Nanobody variants against a thioredoxin-like fold protein

The target is the thioredoxin-like fold domain-containing protein of Candidatus Marsarchaeota G2 archaeon BE_D.

Target sequence: MVASNGAKLYYFGIPSGYEFRSLLDDIVDVSKNTTRLPEEVRAQIRGIGDPVHIKVFVTPTCPYCPRAVRTAHQFALENPNIRADMIEALEFPELAQQYNVMAVPKVVINESTEFEGALPENVFAESVVSALS

Starting nanobody, numbered sequentially along the chain: QVQLQESGGGLVQPGGSLRLSCAASGSTSSIHDMGWYRQVPGKERELVATIFDDGDTRFADSARGRFTISRGNAKNTVYLQMNNLKPEDTAVYYCWSLIDGPIFRMTWGQGTQVTVSS

The two are predicted to dock like this:
Amino acid sequence: MVASNGAKLYYFGIPSGYEFRSLLDDIVDVSKNTTRLPEEVRAQIRGIGDPVHIKVFVTPTCPYCPRAVRTAHQFALENPNIRADMIEALEFPELAQQYNVMAVPKVVINESTEFEGALPENVFAESVVSALS
Amino acid sequence: QVQLQESGGGLVQPGGSLRLSCAASGSTSSIHDMGWYRQVPGKERELVATIFDDGDTRFADSARGRFTISRGNAKNTVYLQMNNLKPEDTAVYYCWSLIDGPIFRMTWGQGTQVTVSS
Repeated sequence: MVASNGAKLYYFGIPSGYEFRSLLDDIVDVSKNTTRLPEEVRAQIRGIGDPVHIKVFVTPTCPYCPRAVRTAHQFALENPNIRADMIEALEFPELAQQYNVMAVPKVVINESTEFEGALPENVFAESVVSALS
Repeated sequence: QVQLQESGGGLVQPGGSLRLSCAASGSTSSIHDMGWYRQVPGKERELVATIFDDGDTRFADSARGRFTISRGNAKNTVYLQMNNLKPEDTAVYYCWSLIDGPIFRMTWGQGTQVTVSS
């Protein structure tokens, strides 16, 4: 999905199971051209001038995964320098192997920073900033 | 802590069948999705079949129509029925499981050798 403001939200694989809610919430945010991120997180993310590519690996039955996907997609809505991809690991096993996905959700930022789990928005944002150092 | 133990591998002629079994022990209440992957030495792993916690199944293209996957009643055992085996199916087969905790973490067994030889 590419929003009318140029924001880059992508889904690799069908957003099924728990990810269907992620799709619905993304549509609402895009149509309103706003996110539900805390203001301090929005300000931090909007301040990033460098290109950022966030990959979030998921499976359909993972109840923890939507939080990571939604945070990443909201970052992409707030800043056109950020691209955020949901990647369904079982549909794309070669990608999952390339990034050594041993757990979901797994987040990879700019090929350099990675973490497992659905971190709070502020901690996720700090990881994005760390990937640019 | 979940341990997975595969069994049922062996030598079979082309066109034959094998049934692989995988038994889980330990903290089995945390077991969620299960499945099988295989690996030929020197090559990357191939996901062969998945059975999701809700019972839905998924297969690699190479396995579709020839393999079936099922679980035992307690969901602690998974089976892979392999029919019409081909030499290309020769590999070490690993059972895997997603373990529910604060995230889904994958674990797998020690593997069982399947050899399809004319």

Every structure and binding effect described here is a computational prediction, not a measurement.

Problem: The binder's Asp33 hydrogen-bonds to target Thr61, and its Ile103 rests against target Ala103. How does the Asp33Thr, Ile103Met variant compare with the starting design in predicted affinity?

Solution: It falls far short and is dropped. No reliable bound structure emerges, so neither substitution can be singled out.

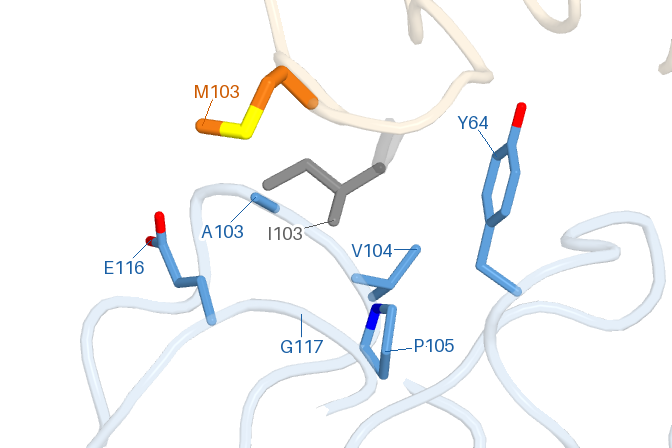
Ile103Met, laid onto the earlier pose near target Ala103 and Val104, with the old side chain gray, the new orange and the target blue. Only one of the repeated predictions is pictured each time, with dashes for its possible hydrogen bonds; only those that persist from model to model count as bonds in the text.

Problem: Binder Phe104 lies against target Thr61, Cys62, Pro63, Tyr64 and Val104, and binder Ile103 against target Ala103. Do Ile103Val and Phe104Leu leave predicted binding intact?

Solution: Yes, and they improve it greatly, making this the best design so far. Binder Val103 keeps its contact. Leu104 touches target Cys62 and Val104, retaining a backbone hydrogen bond with the latter, while binder His32 gains hydrogen bonds to target Thr61. The smaller side chains may let the loops settle more closely.

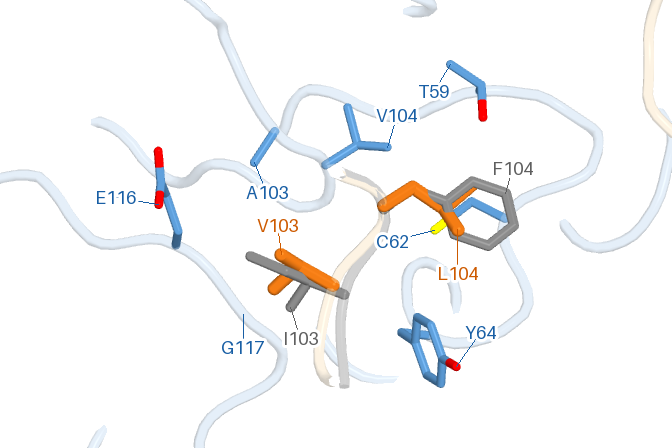
Phe104Leu and Ile103Val beside target Cys62, Tyr64, Ala103 and Val104.

Problem: Binder His32 hydrogen-bonds to target Thr61, and binder Pro102 grazes target Tyr64. Would His32Asn with Pro102Gly be expected to raise or lower binding?

Solution: Raise it, most likely, and both are carried forward. Asn32 keeps the hydrogen bonds and Gly102 the light contact. Binder Asp53 replaces Phe52 against Thr61, and binder Gly101 loses its backbone bond to Tyr64. These shifts do not clearly explain the gain.

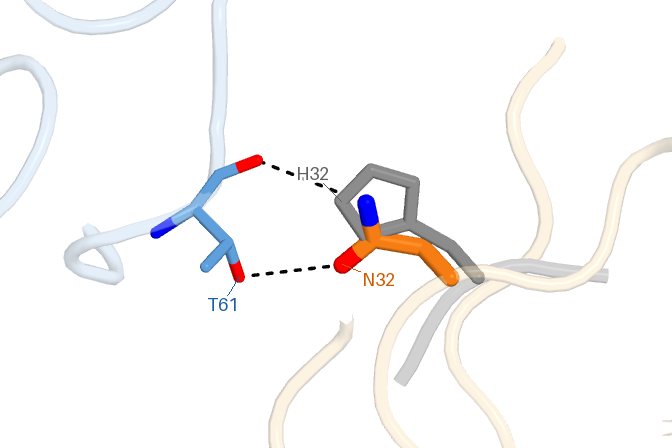
His32Asn beside target Thr61.

Problem: Binder Phe52 sits against target Pro60 and Leu90, and binder Arg58 forms a salt bridge with target Glu88. Do Phe52Tyr and Arg58Lys do anything to predicted binding?

Solution: Not really; the pair is about neutral and is not kept. Lys58 leaves Glu88 for target Glu91, while Tyr52 keeps the ring contacts and hydrogen-bonds to Glu88. The new hydroxyl may compensate for the lost bridge.

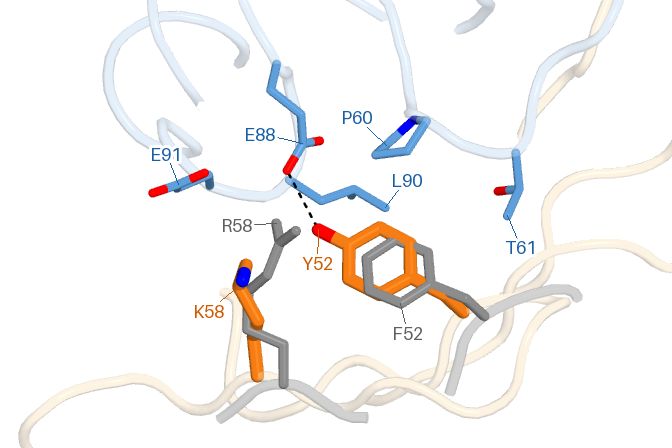
Phe52Tyr and Arg58Lys among target Pro60, Glu88, Leu90 and Glu91.

Problem: Binder Arg58 pairs with target Glu88, while binder Arg105 pairs with target Glu116 and touches Ala103. Do Arg58Trp and Arg105Trp reduce predicted binding?

Solution: Yes, sharply, and the variant is discarded. Its position on the target is uncertain, but bulky neutral rings cannot replace either salt bridge, which is a plausible cause.

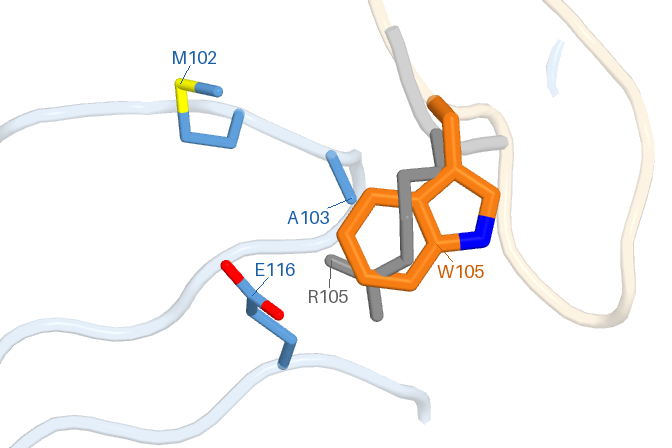
Arg105Trp near target Met102, Ala103 and Glu116.

Problem: Binder Val103 touches target Ala103, and binder Leu104 meets target Cys62 and Val104, bonding backbone to backbone with the latter. How does Val103Pro with Leu104Val compare with the best design so far?

Solution: Its predicted affinity is far lower, so it is dropped. No dependable complex is modelled. Proline's rigidity could disturb the backbone pairing, and valine may reach less far than leucine.

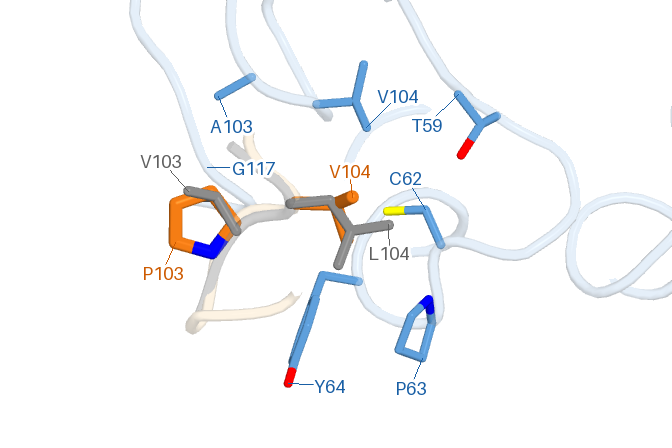
Leu104Val and Val103Pro near target Cys62, Ala103 and Val104.

Problem: The binder's Arg58 and Arg105 bridge to target Glu88 and Glu116, respectively. Do Arg58Lys and Arg105Leu leave predicted binding intact?

Solution: No, they impair it severely and are set aside. Lys58 bridges to target Glu91 instead, and Leu105 only brushes target Met102 and Ala103. Binder Glu44 and Asp54 also lose contact with target Gln97 and Thr61. Leaving both original glutamates unpaired is probably costly.

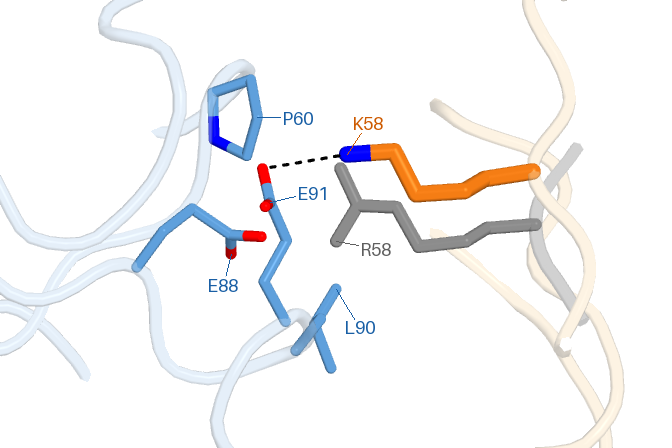
Arg58Lys near target Glu88 and Glu91.

Problem: Binder Asn32 hydrogen-bonds to target Thr61, and binder Arg58 pairs with target Glu88. Would Asn32Ser with Arg58Lys be expected to raise or lower binding?

Solution: Lower it, most likely by a lot, so neither is kept. Ser32 loses the hydrogen bonds, perhaps because it is too short. Lys58 again turns to target Glu91, this time with no Tyr52 to engage Glu88, and binder Phe52 slips off target Leu90.

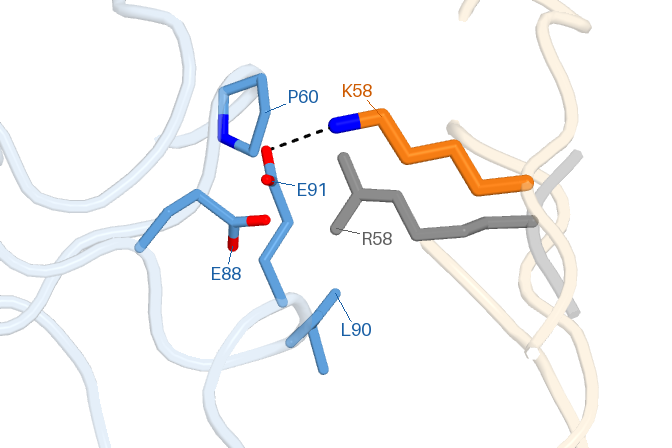
Arg58Lys beside target Glu88, Leu90 and Glu91.

Problem: Binder Leu98 grazes target Thr59, and binder Asp100 lies against target Tyr64 and hydrogen-bonds to it. Do Leu98Lys and Asp100Met do anything to predicted binding?

Solution: Yes, they weaken it greatly and are dropped. The model gives no trustworthy placement. Methionine is a poor hydrogen-bond partner, and lysine may bring charge into a sheltered spot.

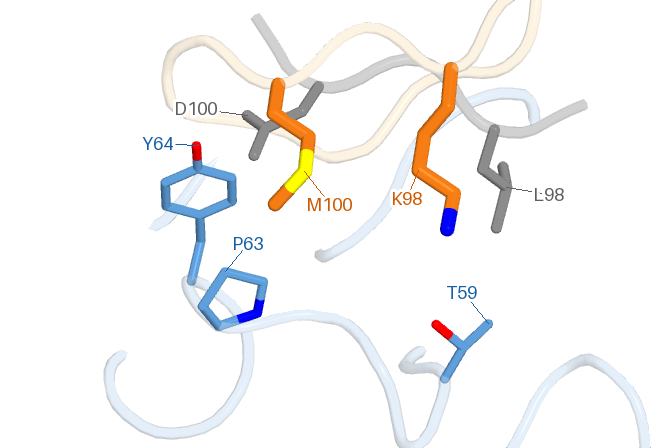
Asp100Met and Leu98Lys near target Thr59, Pro63 and Tyr64.

Problem: Binder Asp53 touches target Thr61, and binder Asp100 hydrogen-bonds to target Tyr64. Do Asp53His and Asp100Glu reduce predicted binding?

Solution: Yes, they reduce it and are not retained. His53 still touches Thr61, but Glu100 loses the bond to Tyr64, although the backbone of binder Gly102 gains one. Since glutamate keeps the charge, side-chain length may matter here.

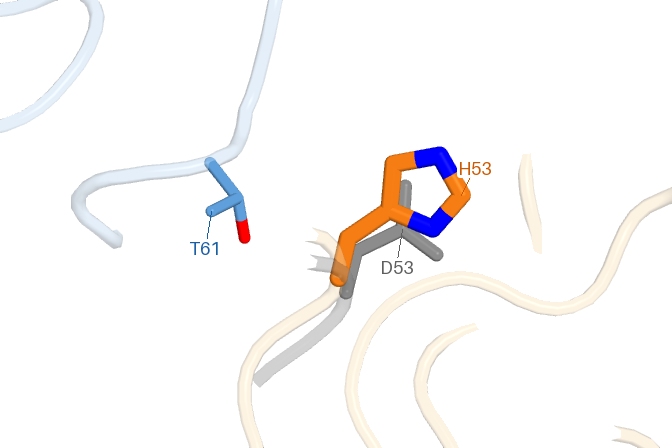
Asp53His beside target Thr61.

Problem: Binder Arg58 and Arg105 form salt bridges with target Glu88 and Glu116. How does the Arg58Ile, Arg105Tyr variant compare with the best design so far?

Solution: It is predicted to fall far short and is discarded. Ile58 leans on target Leu90 and Tyr105 on target Ala103, which binder Val103 no longer contacts. Nonpolar contact apparently cannot make up for the missing charge pairs.

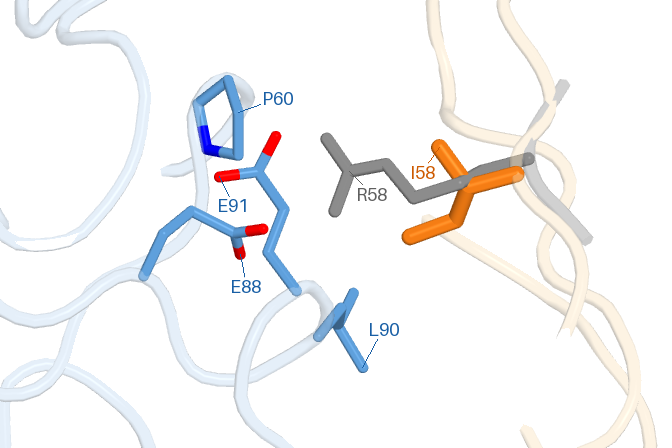
Arg58Ile near target Glu88 and Leu90.

Problem: Binder Asp54 touches target Thr61, and binder Arg105 meets target Ala103 and Glu116. Do Asp54Glu and Arg105Asn leave predicted binding intact?

Solution: No, they impair it badly and are dropped. Glu54 only skims Thr61, and binder Asn32 loses its bond to that residue's backbone. Short, neutral Asn105 gives up the Glu116 bridge, a likely contributor.

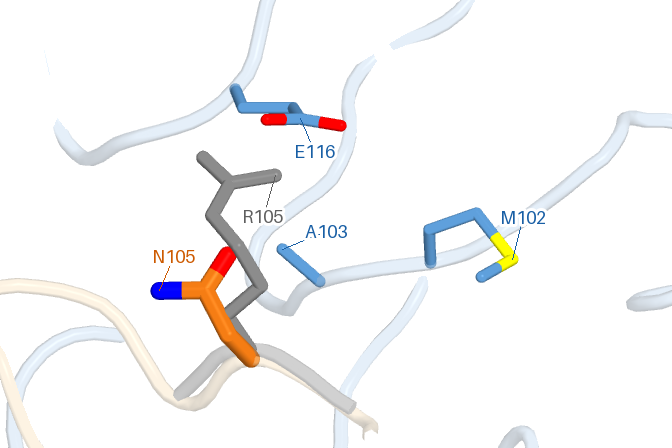
Arg105Asn near target Met102, Ala103 and Glu116.

Problem: Binder Asp54 touches target Thr61, and binder Met106 bonds backbone to backbone with target Met102. Would Asp54His with Met106Trp be expected to raise or lower binding?

Solution: Raise it, most likely, and this becomes the best design so far. Trp106 keeps the backbone bond and spreads across target Thr59, Met102, Ala103 and Val104. His54 stays against Thr61, joined by binder Asp33 and Phe52, though Asn32 loses its bond to the Thr61 backbone. The broad indole ring is a plausible source of the gain, but its effect is not isolated.

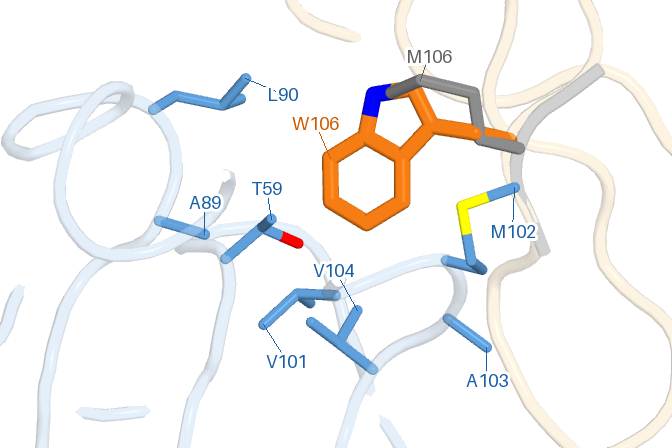
Met106Trp among target Thr59, Met102, Ala103 and Val104.

Problem: Binder Asp53 and Gly102 make only glancing contact with target Thr61 and Tyr64, respectively. Do Asp53Leu and Gly102Leu do anything to predicted binding?

Solution: Not really, so the best design so far stands. Both leucines stay at the margin, which probably explains the tolerance, although binder Phe52 loses contact with Thr61.

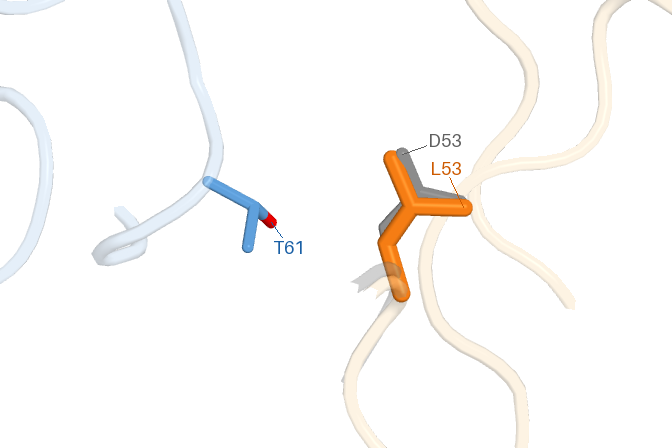
Asp53Leu near target Thr61.

Problem: Binder Asn32 hydrogen-bonds to target Thr61, and binder Val103 rests against target Ala103. Do Asn32Leu and Val103Tyr reduce predicted binding?

Solution: Yes, heavily, and both are discarded. Leucine's side chain cannot make the hydrogen bond, while Tyr103 adds bulk without finding a partner beyond Ala103. Either could contribute.

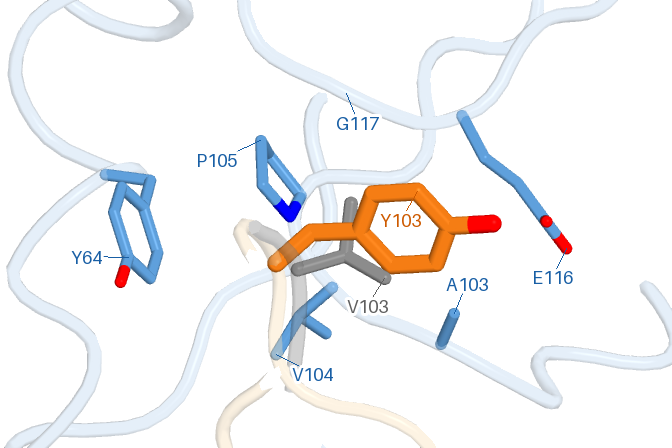
Val103Tyr near target Tyr64, Ala103 and Glu116.

Problem: Binder Asp100 hydrogen-bonds to target Tyr64, and binder Trp106 covers target Thr59, Met102, Ala103 and Val104. How does Asp100Trp with Trp106Tyr compare with the best design so far?

Solution: It falls far short in predicted affinity and is dropped. Trp100 lies against target Pro63 and Tyr64 without the hydrogen bond. Tyr106 holds only Met102, suggesting that its smaller ring cannot span the patch.

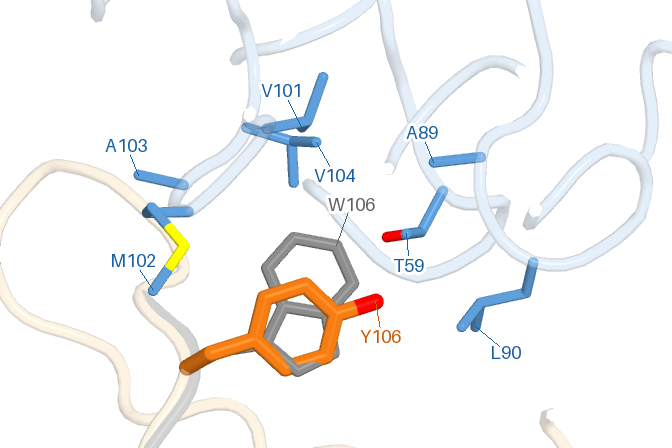
Trp106Tyr among target Thr59, Met102, Ala103 and Val104.

Problem: Binder Phe52 contacts target Pro60, Thr61 and Leu90, and binder Arg105 pairs with target Glu116. Do Phe52Leu and Arg105Gly leave predicted binding intact?

Solution: No, they impair it and are not kept. Leu52 merely brushes Thr61 and Leu90, and Gly105 has no side chain to reach Glu116. Both losses probably matter.

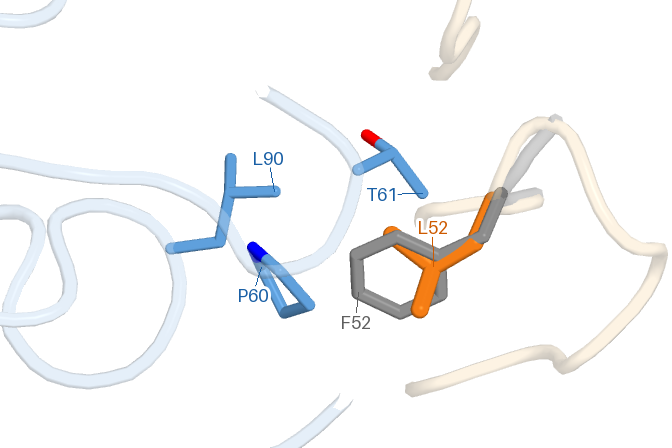
Phe52Leu near target Pro60, Thr61 and Leu90.

Problem: Binder Phe52 lies against target Pro60, Thr61 and Leu90, and binder His54 against Thr61. Would Phe52Ala with His54Tyr be expected to raise or lower binding?

Solution: Lower it, most likely, so the pair is dropped. Tyr54 preserves its contact, but Ala52 loses Pro60 and Leu90, making the missing ring the likelier cause.

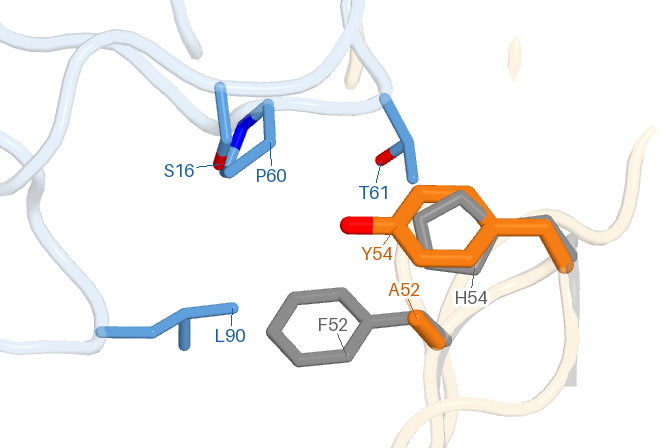
Phe52Ala and His54Tyr near target Pro60, Thr61 and Leu90.

The best design overall carries His32Asn, Asp54His, Pro102Gly, Ile103Val, Phe104Leu and Met106Trp. It is predicted to bind far better than the starting nanobody, with a confidently modelled interface.

Final sequence: QVQLQESGGGLVQPGGSLRLSCAASGSTSSINDMGWYRQVPGKERELVATIFDHGDTRFADSARGRFTISRGNAKNTVYLQMNNLKPEDTAVYYCWSLIDGGVLRWTWGQGTQVTVSS

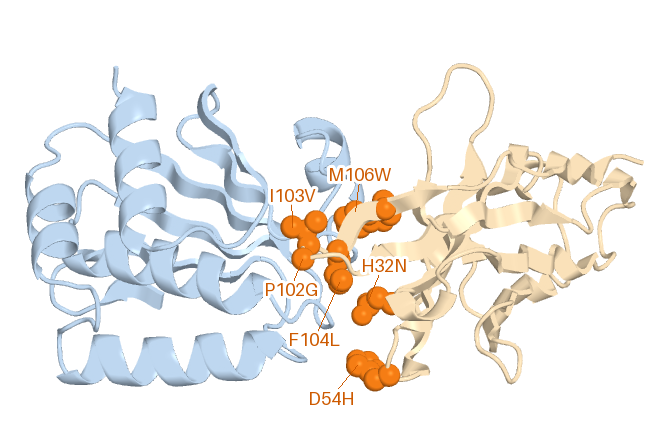
The final complex, with the target pale blue, the binder pale orange and side chains that differ from the start as orange spheres.

The predictions favor a CDR3 loop whose backbone pairs with target Met102 and Val104, with compact Val103, Leu104 against target Cys62, and the broad ring of Trp106. They also favor an aromatic residue at binder position 52, over target Pro60 and Leu90, where binder Leu47 and Trp96 add further contact with the leucine.

Around this core, the favored polar partners are binder Asn32 and Asp33 for target Thr61, with His54 alongside, binder Asp100 for target Tyr64, and binder Arg58 and Arg105 for target Glu88 and Glu116. Binder positions 53 and 102 appear more permissive. Because substitutions come in pairs, these assignments are inferences, but the predictions argue against removing the Arg105 charge, leaving Glu88 without a partner, giving up the hydrogen bonds at 32 or 100, shrinking the rings at 52 or 106, and placing proline or a larger side chain at 103.